# Reading a minibinder's interface with a head-tail adaptor protein

The target is a head-tail adaptor protein.

Target sequence: MASKGGAGRLTERVSLYKRGELVDEYGNTQTDWILQFEAAAGYQHLRGGETVMAARLTNKHPVVVRLRTSTAARQVTADWKLTDKRTGVEYAIKDVTHEVDRQYIDLLCERGVAI

Starting minibinder sequence: SPRAAVEALIRALPPEERALLTPEVQAYIIDFSLSLWDAIQDPDGPFSPRPSDAWFLHQAEALIRFLVEAMREEEERRRRAAGGEGGEAARRRQ

Predicted starting complex, target first:
Amino acid sequence: MASKGGAGRLTERVSLYKRGELVDEYGNTQTDWILQFEAAAGYQHLRGGETVMAARLTNKHPVVVRLRTSTAARQVTADWKLTDKRTGVEYAIKDVTHEVDRQYIDLLCERGVAI
Amino acid sequence: SPRAAVEALIRALPPEERALLTPEVQAYIIDFSLSLWDAIQDPDGPFSPRPSDAWFLHQAEALIRFLVEAMREEEERRRRAAGGEGGEAARRRQ
């Protein structure tokens, strides 16, 4: 193991939510976010100095969020969301990637439109 | 090279999708992808051990898909705003 950095670099904390399947008596589907688990997370910023302007064009910033693999984390799919526990900022998960060693799961997220 | 690979992904898009990506957005895709490429080369960084090149290309593809969809939504939003308000005003002036 490296003496520093690796395992300790996941210094943020997030809550992950799965969309519930709540259907009312009229057949309407209601979105219900059900907490699945909390985890340590690391954020990767999607910027160089010159790219900040382009990101503002979408008004939604992509962010890569890294989690350690766990039984719960393996269940995450692209229709989940996560929130930063300290700030309450929401992120919509757009893509989930697992590496061959399966030690980490990487999430391409859109910093959210909070409701 | 990582730049050439990402440029090839952009060029491989259907023409109508590629047209949604302005030069500024294409520059953003490239800069983000190269920044990510540099991050995965760092043995002391958060991406150690290094992810595969296939992982890198997948992230670039996912970003491109995300931005194509974002641009499509923006065009639709602008079209609705123009159609609802601008259309009425134009008809009254005509």
């Amino acid at each position: 193991m490296a003496s520093k950095g690796g395992a300790g670099r996941l210094t943020e904390r997030v809550s992950l939510y799965k969309r519930g399947e709540l259907v009312d008596e009229y057949g309407n589907t209601q979105t219900d976010w059900i907490l699945q688990f909390e985890a340590a997370a690391g954020y990767q910023h999607l910027r160089g100095g010159e790219t900040v302007m382009a990101a503002r064009l979408t008004n939604k910033h992509p962010v890569v969020v890294r989690l350690r693999t766990s039984t719960a984390a393996r269940q995450v799919t692209a229709d989940w969301k996560l929130t930063d526990k300290r700030t309450g900022v929401e992120y919509a998960i757009k893509d989930v990637t697992h590496e061959v060693d399966r030690q980490y799961i990487d999430l391409l997220c859109e910093r959210g439109v909070a409701i | 090279s990582p730049r050439a690979a990402v440029e090839a992904l952009i060029r491989a898009l259907p023409p109508e999708e590629r047209a949604l990506l302005t030069p500024e957005v294409q520059a953003y895709i490239i800069d983000f992808s190269l920044s990510l490429w540099d991050a995965i080369q760092d043995p002391d960084g958060p991406f150690s051990p290094r992810p595969s090149d296939a992982w890198f290309l997948h992230q670039a593809e996912a970003l491109i898909r995300f931005l194509v969809e974002a641009m499509r939504e923006e065009e639709e939003r602008r079209r609705r705003a123009a159609g609802g308000e601008g259309g009425e005003a134009a008809r009254r002036r005509q």

All structures and binding outcomes here are computed predictions, and none comes from a laboratory measurement.

## The binder's loop and the far end of helix 4

P46L probably improves binding a great deal, according to the predictions. Position 46 lies in the binder's loop between helices 3 and 4, where proline only grazes target R9 and R66. Leucine rests against target R9, G42, Y43, Q44 and R66, and its backbone forms a hydrogen bond to R66. It likely helps by reaching surface that the compact proline ring leaves uncovered, and it also frees the backbone from that ring. This mutant becomes the parent sequence, on which further mutations are made.

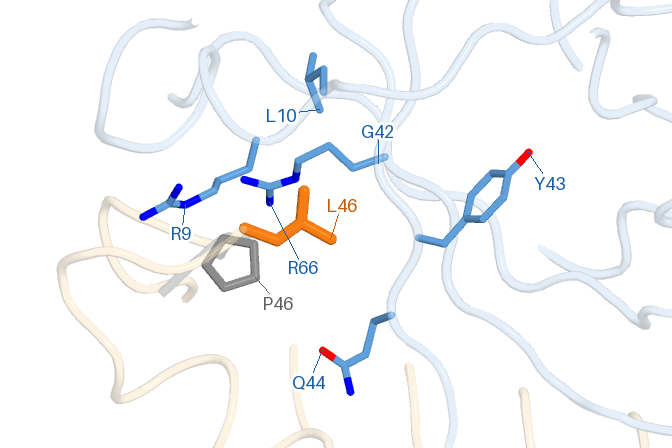
P46L, with the old side chain in gray, the new one in orange, and target R9, L10, G42, Y43, Q44 and R66 in blue. Each close-up shows one of several predicted models, with close polar atoms joined by dashes; some don't hold up in repeat predictions, and the text doesn't count them.

The L46Y variant of the binder loses much of its predicted affinity. Leucine's contacts with target R9, G42 to Q44 and R66 give way to a complex whose arrangement is uncertain. A plausible reading is that the site accepts an aliphatic chain but cannot fit a long, rigid aromatic one. Leucine stays.

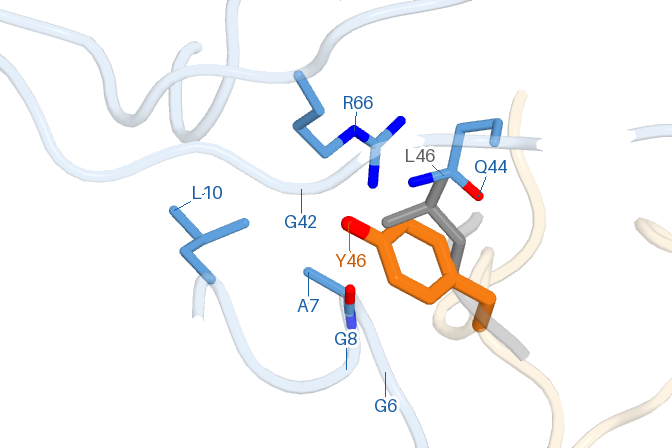
L46Y beside target G6, A7, G8, L10, G42, Q44 and R66.

Carrying M71Y, the binder is expected to attach about as firmly as the parent sequence. The methionine, in helix 4, leans on target L57, which tyrosine only brushes. Elsewhere, binder S35 gains a hydrogen bond to the backbone of target R47. These small changes may offset each other, or neither may matter much. The mutation is not kept.

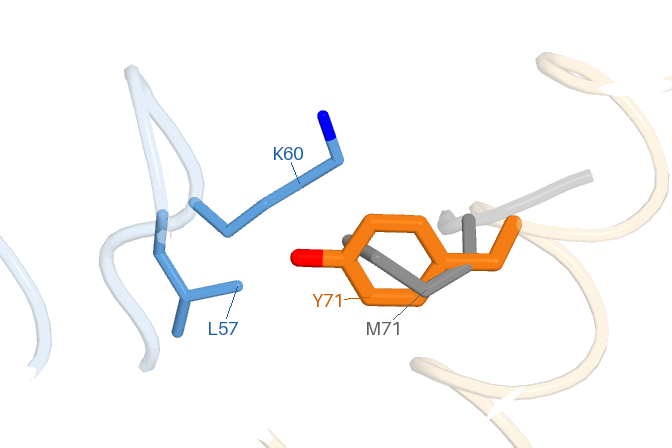
M71Y with target L57 and K60.

F47H, back in the loop, is predicted to impair binding severely. Phenylalanine lies against target Q44, V64 and R66. Histidine keeps Q44 and R66 and even hydrogen-bonds to the arginine, but loses V64. Farther away, binder L67 meets target L57, and binder R78 comes near the similarly charged target R56. The result suggests that a new hydrogen bond cannot make up for uncovering the hydrophobic valine, and F47 remains.

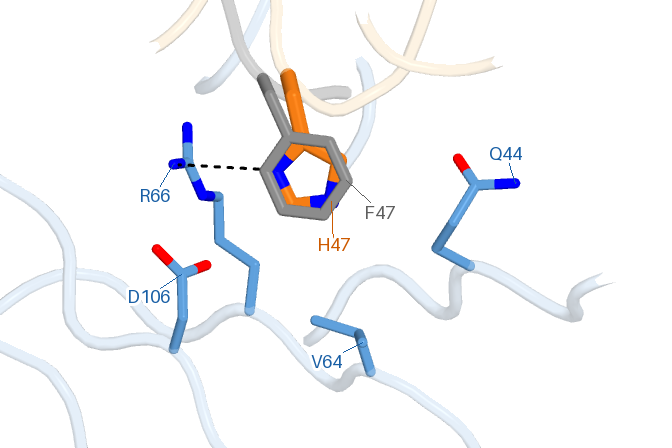
F47H among target Q44, V64, R66 and D106.

## The face of helix 3

The S35V variant gains affinity in the predictions. Serine, on binder helix 3, makes only glancing contact with target H45 and R47, whereas valine settles against the target's L46. Pairing a nonpolar side chain with that leucine probably explains the gain, which comes even though the binder's own L46 loses target Q44 and binder R78 approaches the positive target R56. S35V joins the parent sequence.

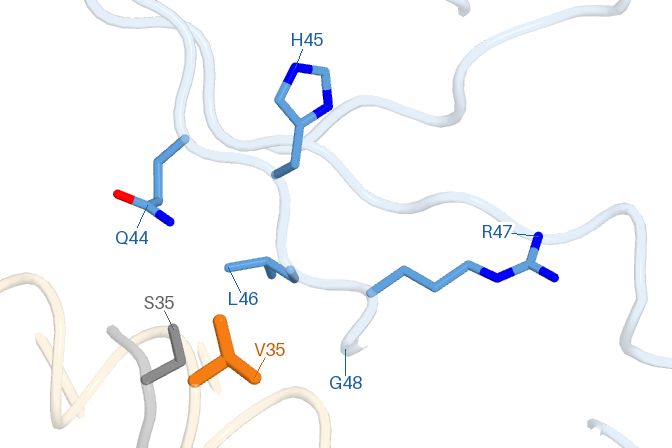
S35V along target Q44, H45, L46, R47 and G48.

Carrying Y28L + L67M, the binder is predicted to hold the target more firmly. On helix 3, tyrosine touches target M53 and L57, while leucine nestles among target L46, A54, A55, K60 and P62, a largely nonpolar patch suited to an aliphatic chain. On helix 4, position 67 trades a faint contact with target L57 for packing against K60.

Their neighbors adjust too: binder F32 picks up target V63, binder L36 reaches target Q44, and binder V35 moves from target L46 to Q44. Binder R78 also no longer sits close to target R56. Neither mutation is tested alone, so the credit belongs to the pair, and both enter the parent sequence.

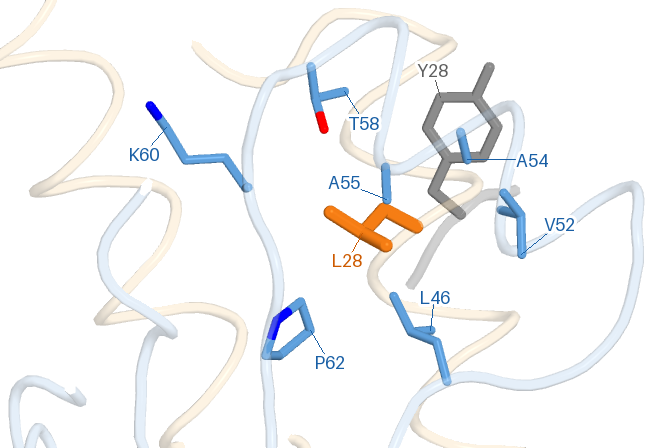
Y28L with target L46, V52, A54, A55, T58, K60 and P62.

## The loop and the near end of helix 4

F47E is expected to impair binding badly. Phenylalanine's packing against target Q44, V64 and R66 disappears, and glutamate finds no lasting partner despite the positive charge on R66. The whole binder shifts: its L28 leaves target K60 and P62 for E50 and M53, its V25 meets target L57, and its L46 loses target G42. As with histidine, a more polar side chain seems a poor substitute for the phenyl ring. The parent sequence is unchanged.

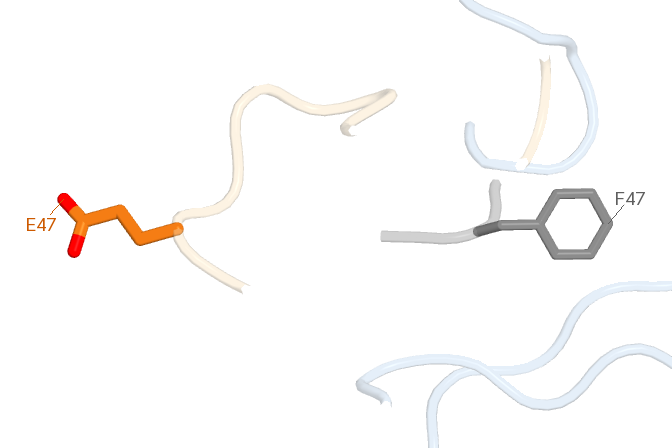
F47E, with the old binder superimposed on the new pose and no target residue near enough to draw.

The W55E + H58P variant suffers a large loss of computed affinity and is dropped. In the parent sequence, these helix 4 residues both pack and hydrogen-bond, W55 with target D106 and H58 with target D95 and T97. The mutant cannot be placed reliably on the target. Glutamate could be repelled by this acidic surface and proline could distort the helix, but this mutant cannot separate the effects.

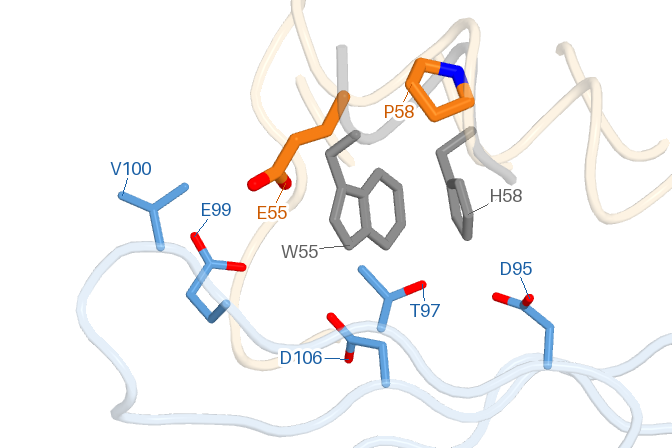
W55E + H58P laid onto the parent sequence's pose, with target D95, T97, E99, V100 and D106.

With H58L alone, the binder is predicted to attach far less firmly, and no clear binding arrangement emerges. Leucine is comfortable in a helix, so the likelier problem is chemical: its side chain cannot replace histidine's hydrogen bonds to target D95 and T97, and it would put hydrocarbon against a charged group. H58 is retained.

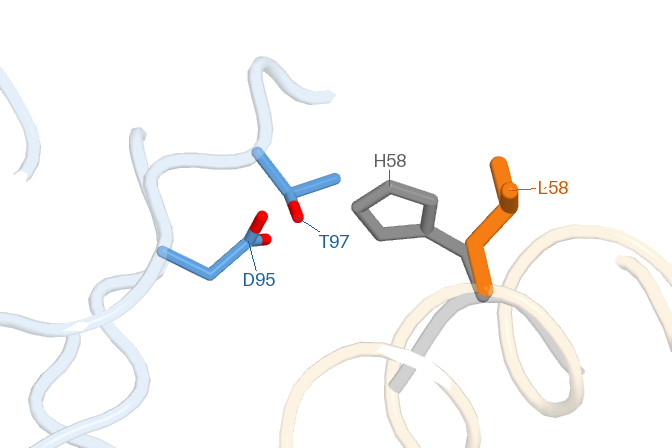
H58L laid onto the parent sequence's pose, next to target D95 and T97.

G45F probably weakens binding sharply, going by the computed result. This glycine in the binder's loop only skims target G6, yet with phenylalanine the binder has no dependable position on the target. So slight a contact does not explain the loss. The loop may need glycine's backbone freedom, or may lack room for a ring. Glycine stays.

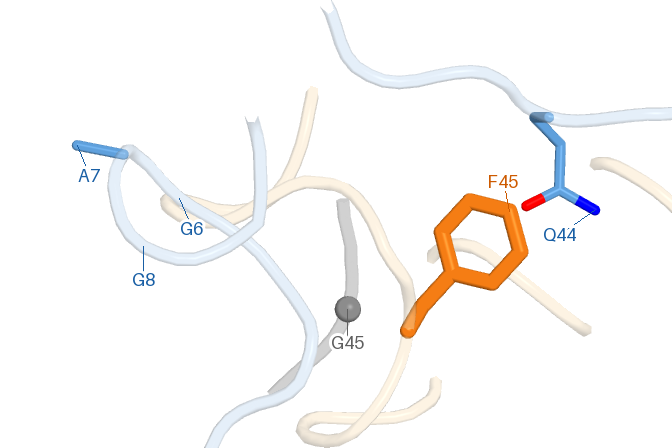
G45F near target G6, A7, G8 and Q44.

The S48N variant roughly keeps its predicted affinity. The loop serine lightly touches target R66 and Y104. Asparagine instead hydrogen-bonds to target S3 and the backbone of K4, while its own backbone bonds to that of target G6. These partners lie near the start of the target chain, which may be too mobile and exposed to water for such bonds to pay off. S48N is not carried forward.

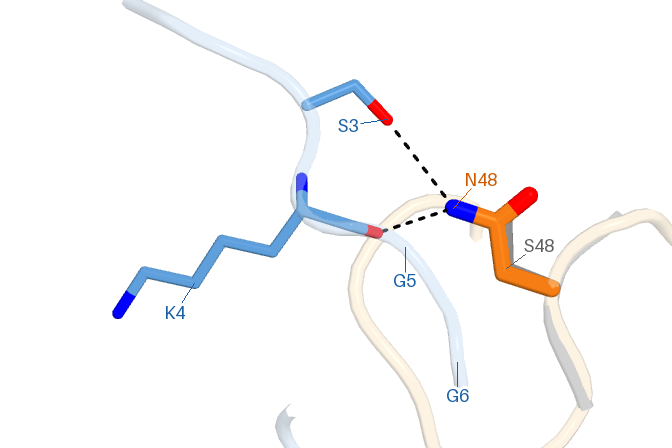
S48N with target S3, K4, G5 and G6.

## The middle of helices 3 and 4

Carrying D31L + L36V, the binder is expected to grip much more weakly. Both positions are on helix 3, where D31 rests against target T51 and L36 against target Q44 and V64. The mutant's placement is too uncertain to read new contacts from. The shorter valine may fall short of V64, or leucine may suit the surroundings of T51 less well than aspartate does. Either could be responsible, and neither is kept.

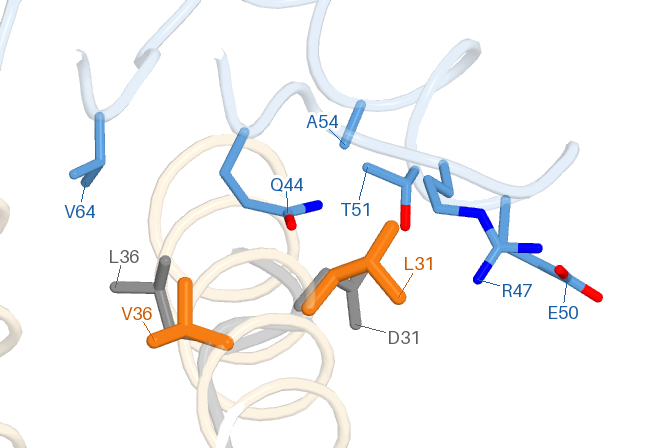
D31L + L36V laid onto the parent sequence's pose, with target Q44, R47, E50, T51, A54 and V64.

F66R is predicted to impair binding heavily, leaving no well-defined complex. On helix 4, phenylalanine lies against target K94 and E110. Although both are charged at their tips, their carbon stems offer a surface for a ring. Arginine could in principle pair with E110, but it probably sacrifices that packing while bringing a positive charge close to K94. F66 stays.

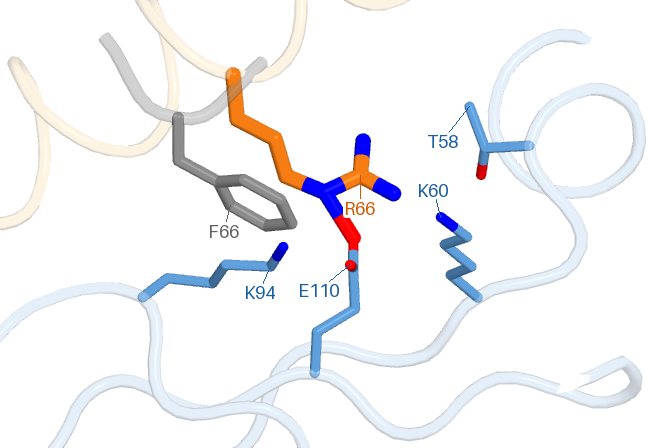
F66R with target T58, K60, K94 and E110.

## Across the loop and its flanking helices

The L46M + S48H variant holds about the same modelled affinity as the parent sequence. Binder L46 here packs against target G42, Y43 and R66. Methionine covers target R9, G42, Y43 and Q44 and makes a backbone hydrogen bond to R66. Histidine at 48, like serine, stays at the fringe, just grazing target G5, G6, R66 and Y104. Methionine appears able to stand in for leucine, at least in this pairing, but the parent sequence does not change.

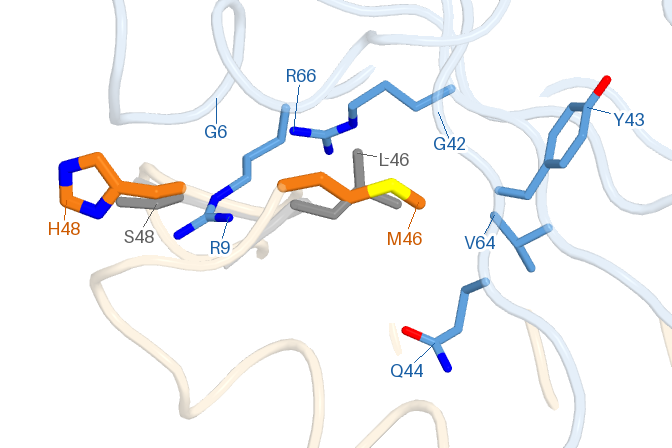
L46M + S48H with target G6, R9, G42, Y43, Q44, V64 and R66.

With V25I + L46P, the binder is computed to attach far less firmly. In the parent sequence, V25 on helix 3 touches target T58, and the loop leucine covers target G42, Y43 and R66. The mutant has no trustworthy bound arrangement. Proline is the natural suspect, since it reverses the earlier P46L gain, though the bulkier isoleucine may contribute. Both are left behind.

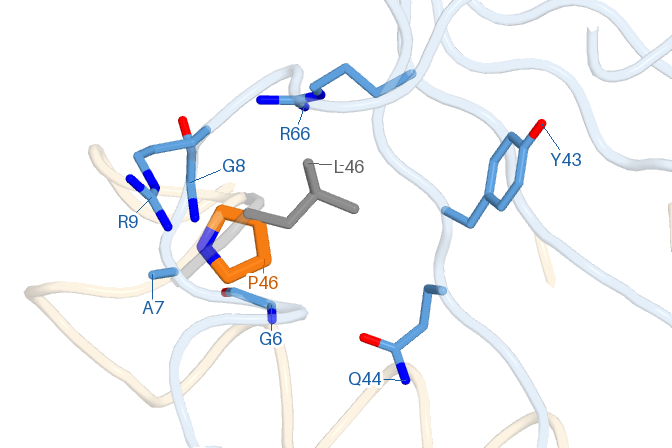
L46P in the double mutant, laid onto the parent sequence's pose, with target G6 to R9, Y43, Q44 and R66.

W55E by itself is expected to damage binding greatly. It removes the tryptophan that packs against and hydrogen-bonds to target D106, and the binder's position becomes unresolved. Glutamate offers neither a broad ring nor a hydrogen bond donor, and the aspartate probably repels it. This mutation is therefore enough for a large predicted loss even without H58P. W55 is retained.

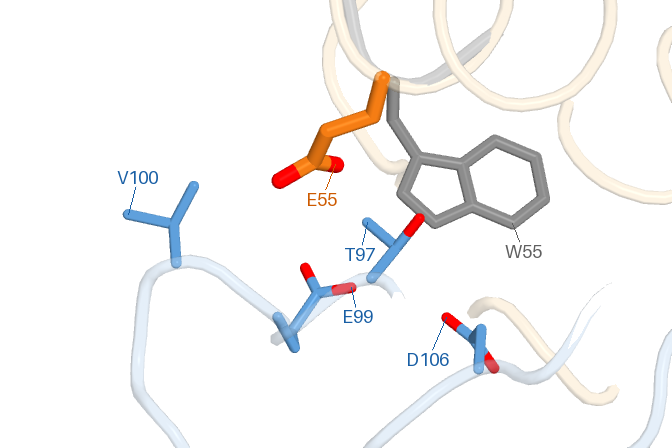
W55E laid onto the parent sequence's pose, with target T97, E99, V100 and D106.

The E74D variant keeps essentially the same predicted affinity. Glutamate on helix 4 forms a salt bridge with target K60, and so does the shorter aspartate, presumably because the flexible lysine can accommodate either. The parent sequence keeps E74.

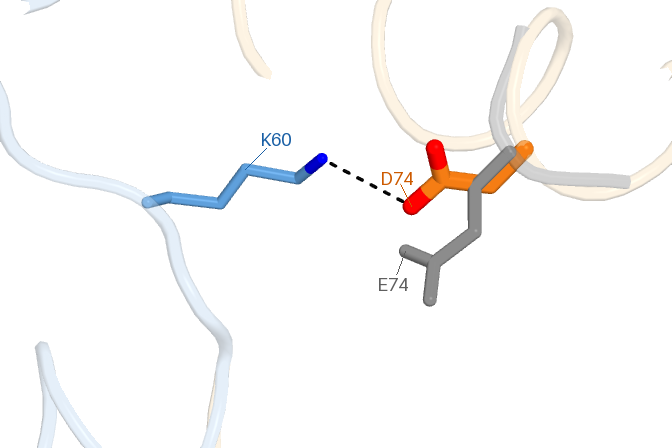
E74D with target K60.

Carrying only L46P, the binder is predicted to attach much more loosely. Proline keeps target G42 but loses Y43 and R66. The effects spread to helix 3, where binder L28 loses target K60 and P62, binder F32 loses target V63, and binder D31 nears the negative target E50. A new salt bridge from binder D44 to target R9 and contact between binder P49 and target Y104 do not compensate. Proline is thus costly even without V25I, and leucine stays.

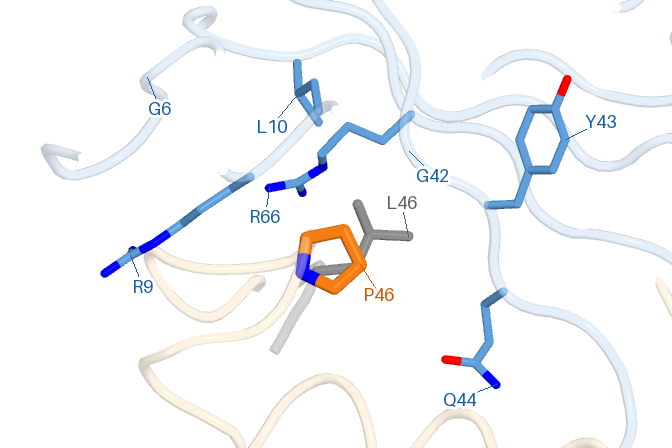
L46P with target G6, R9, L10, G42, Y43, Q44 and R66.

## The interface as a whole

The best design in the series carries Y28L + S35V + P46L + L67M. It is predicted to bind far better than the starting design, with a confidently modelled interface.

Final sequence: SPRAAVEALIRALPPEERALLTPEVQALIIDFSLVLWDAIQDPDGLFSPRPSDAWFLHQAEALIRFMVEAMREEEERRRRAAGGEGGEAARRRQ

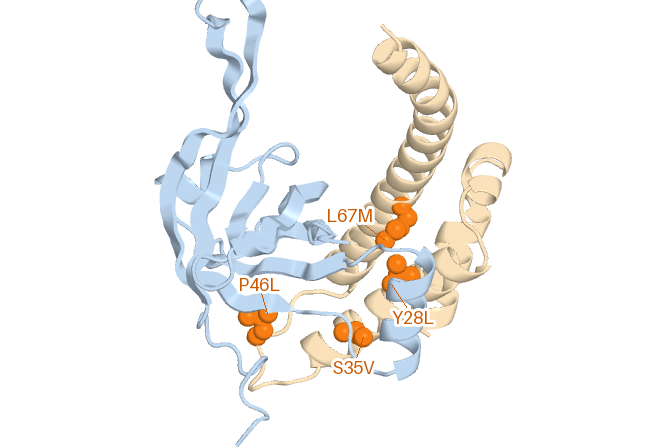
The final complex, with the target in pale blue, the binder in pale orange, and side chains that differ from the start as orange spheres.

In the binder's loop, the predictions favor hydrophobic cover for target G42 to Q44, V64 and R66. That means leucine, or perhaps methionine, at binder position 46, and phenylalanine at 47. They disfavor proline or tyrosine at 46, histidine or glutamate at 47, and phenylalanine in place of G45.

Along helix 3, they favor a nonpolar face against target Q44, L46, A54, A55 and P62 to V64. The binder supplies it with V35, F32, L36 and L28, the last introduced together with M67 on helix 4. The combination D31L + L36V is one to avoid.

On helix 4, they favor rings that can donate hydrogen bonds, W55 and H58, opposite target D106, D95 and T97, along with F66 against target K94 and E110. Glutamate at 55, leucine at 58 and arginine at 66 each carry a large predicted cost. Binder positions 48, 71 and 74 tolerate the substitutions tried, with either acidic residue at 74 reaching target K60. Overall, the predictions favor well-fitted nonpolar packing and hydrogen bonds to the target's acidic strands over extra polar contacts at the edge of the interface.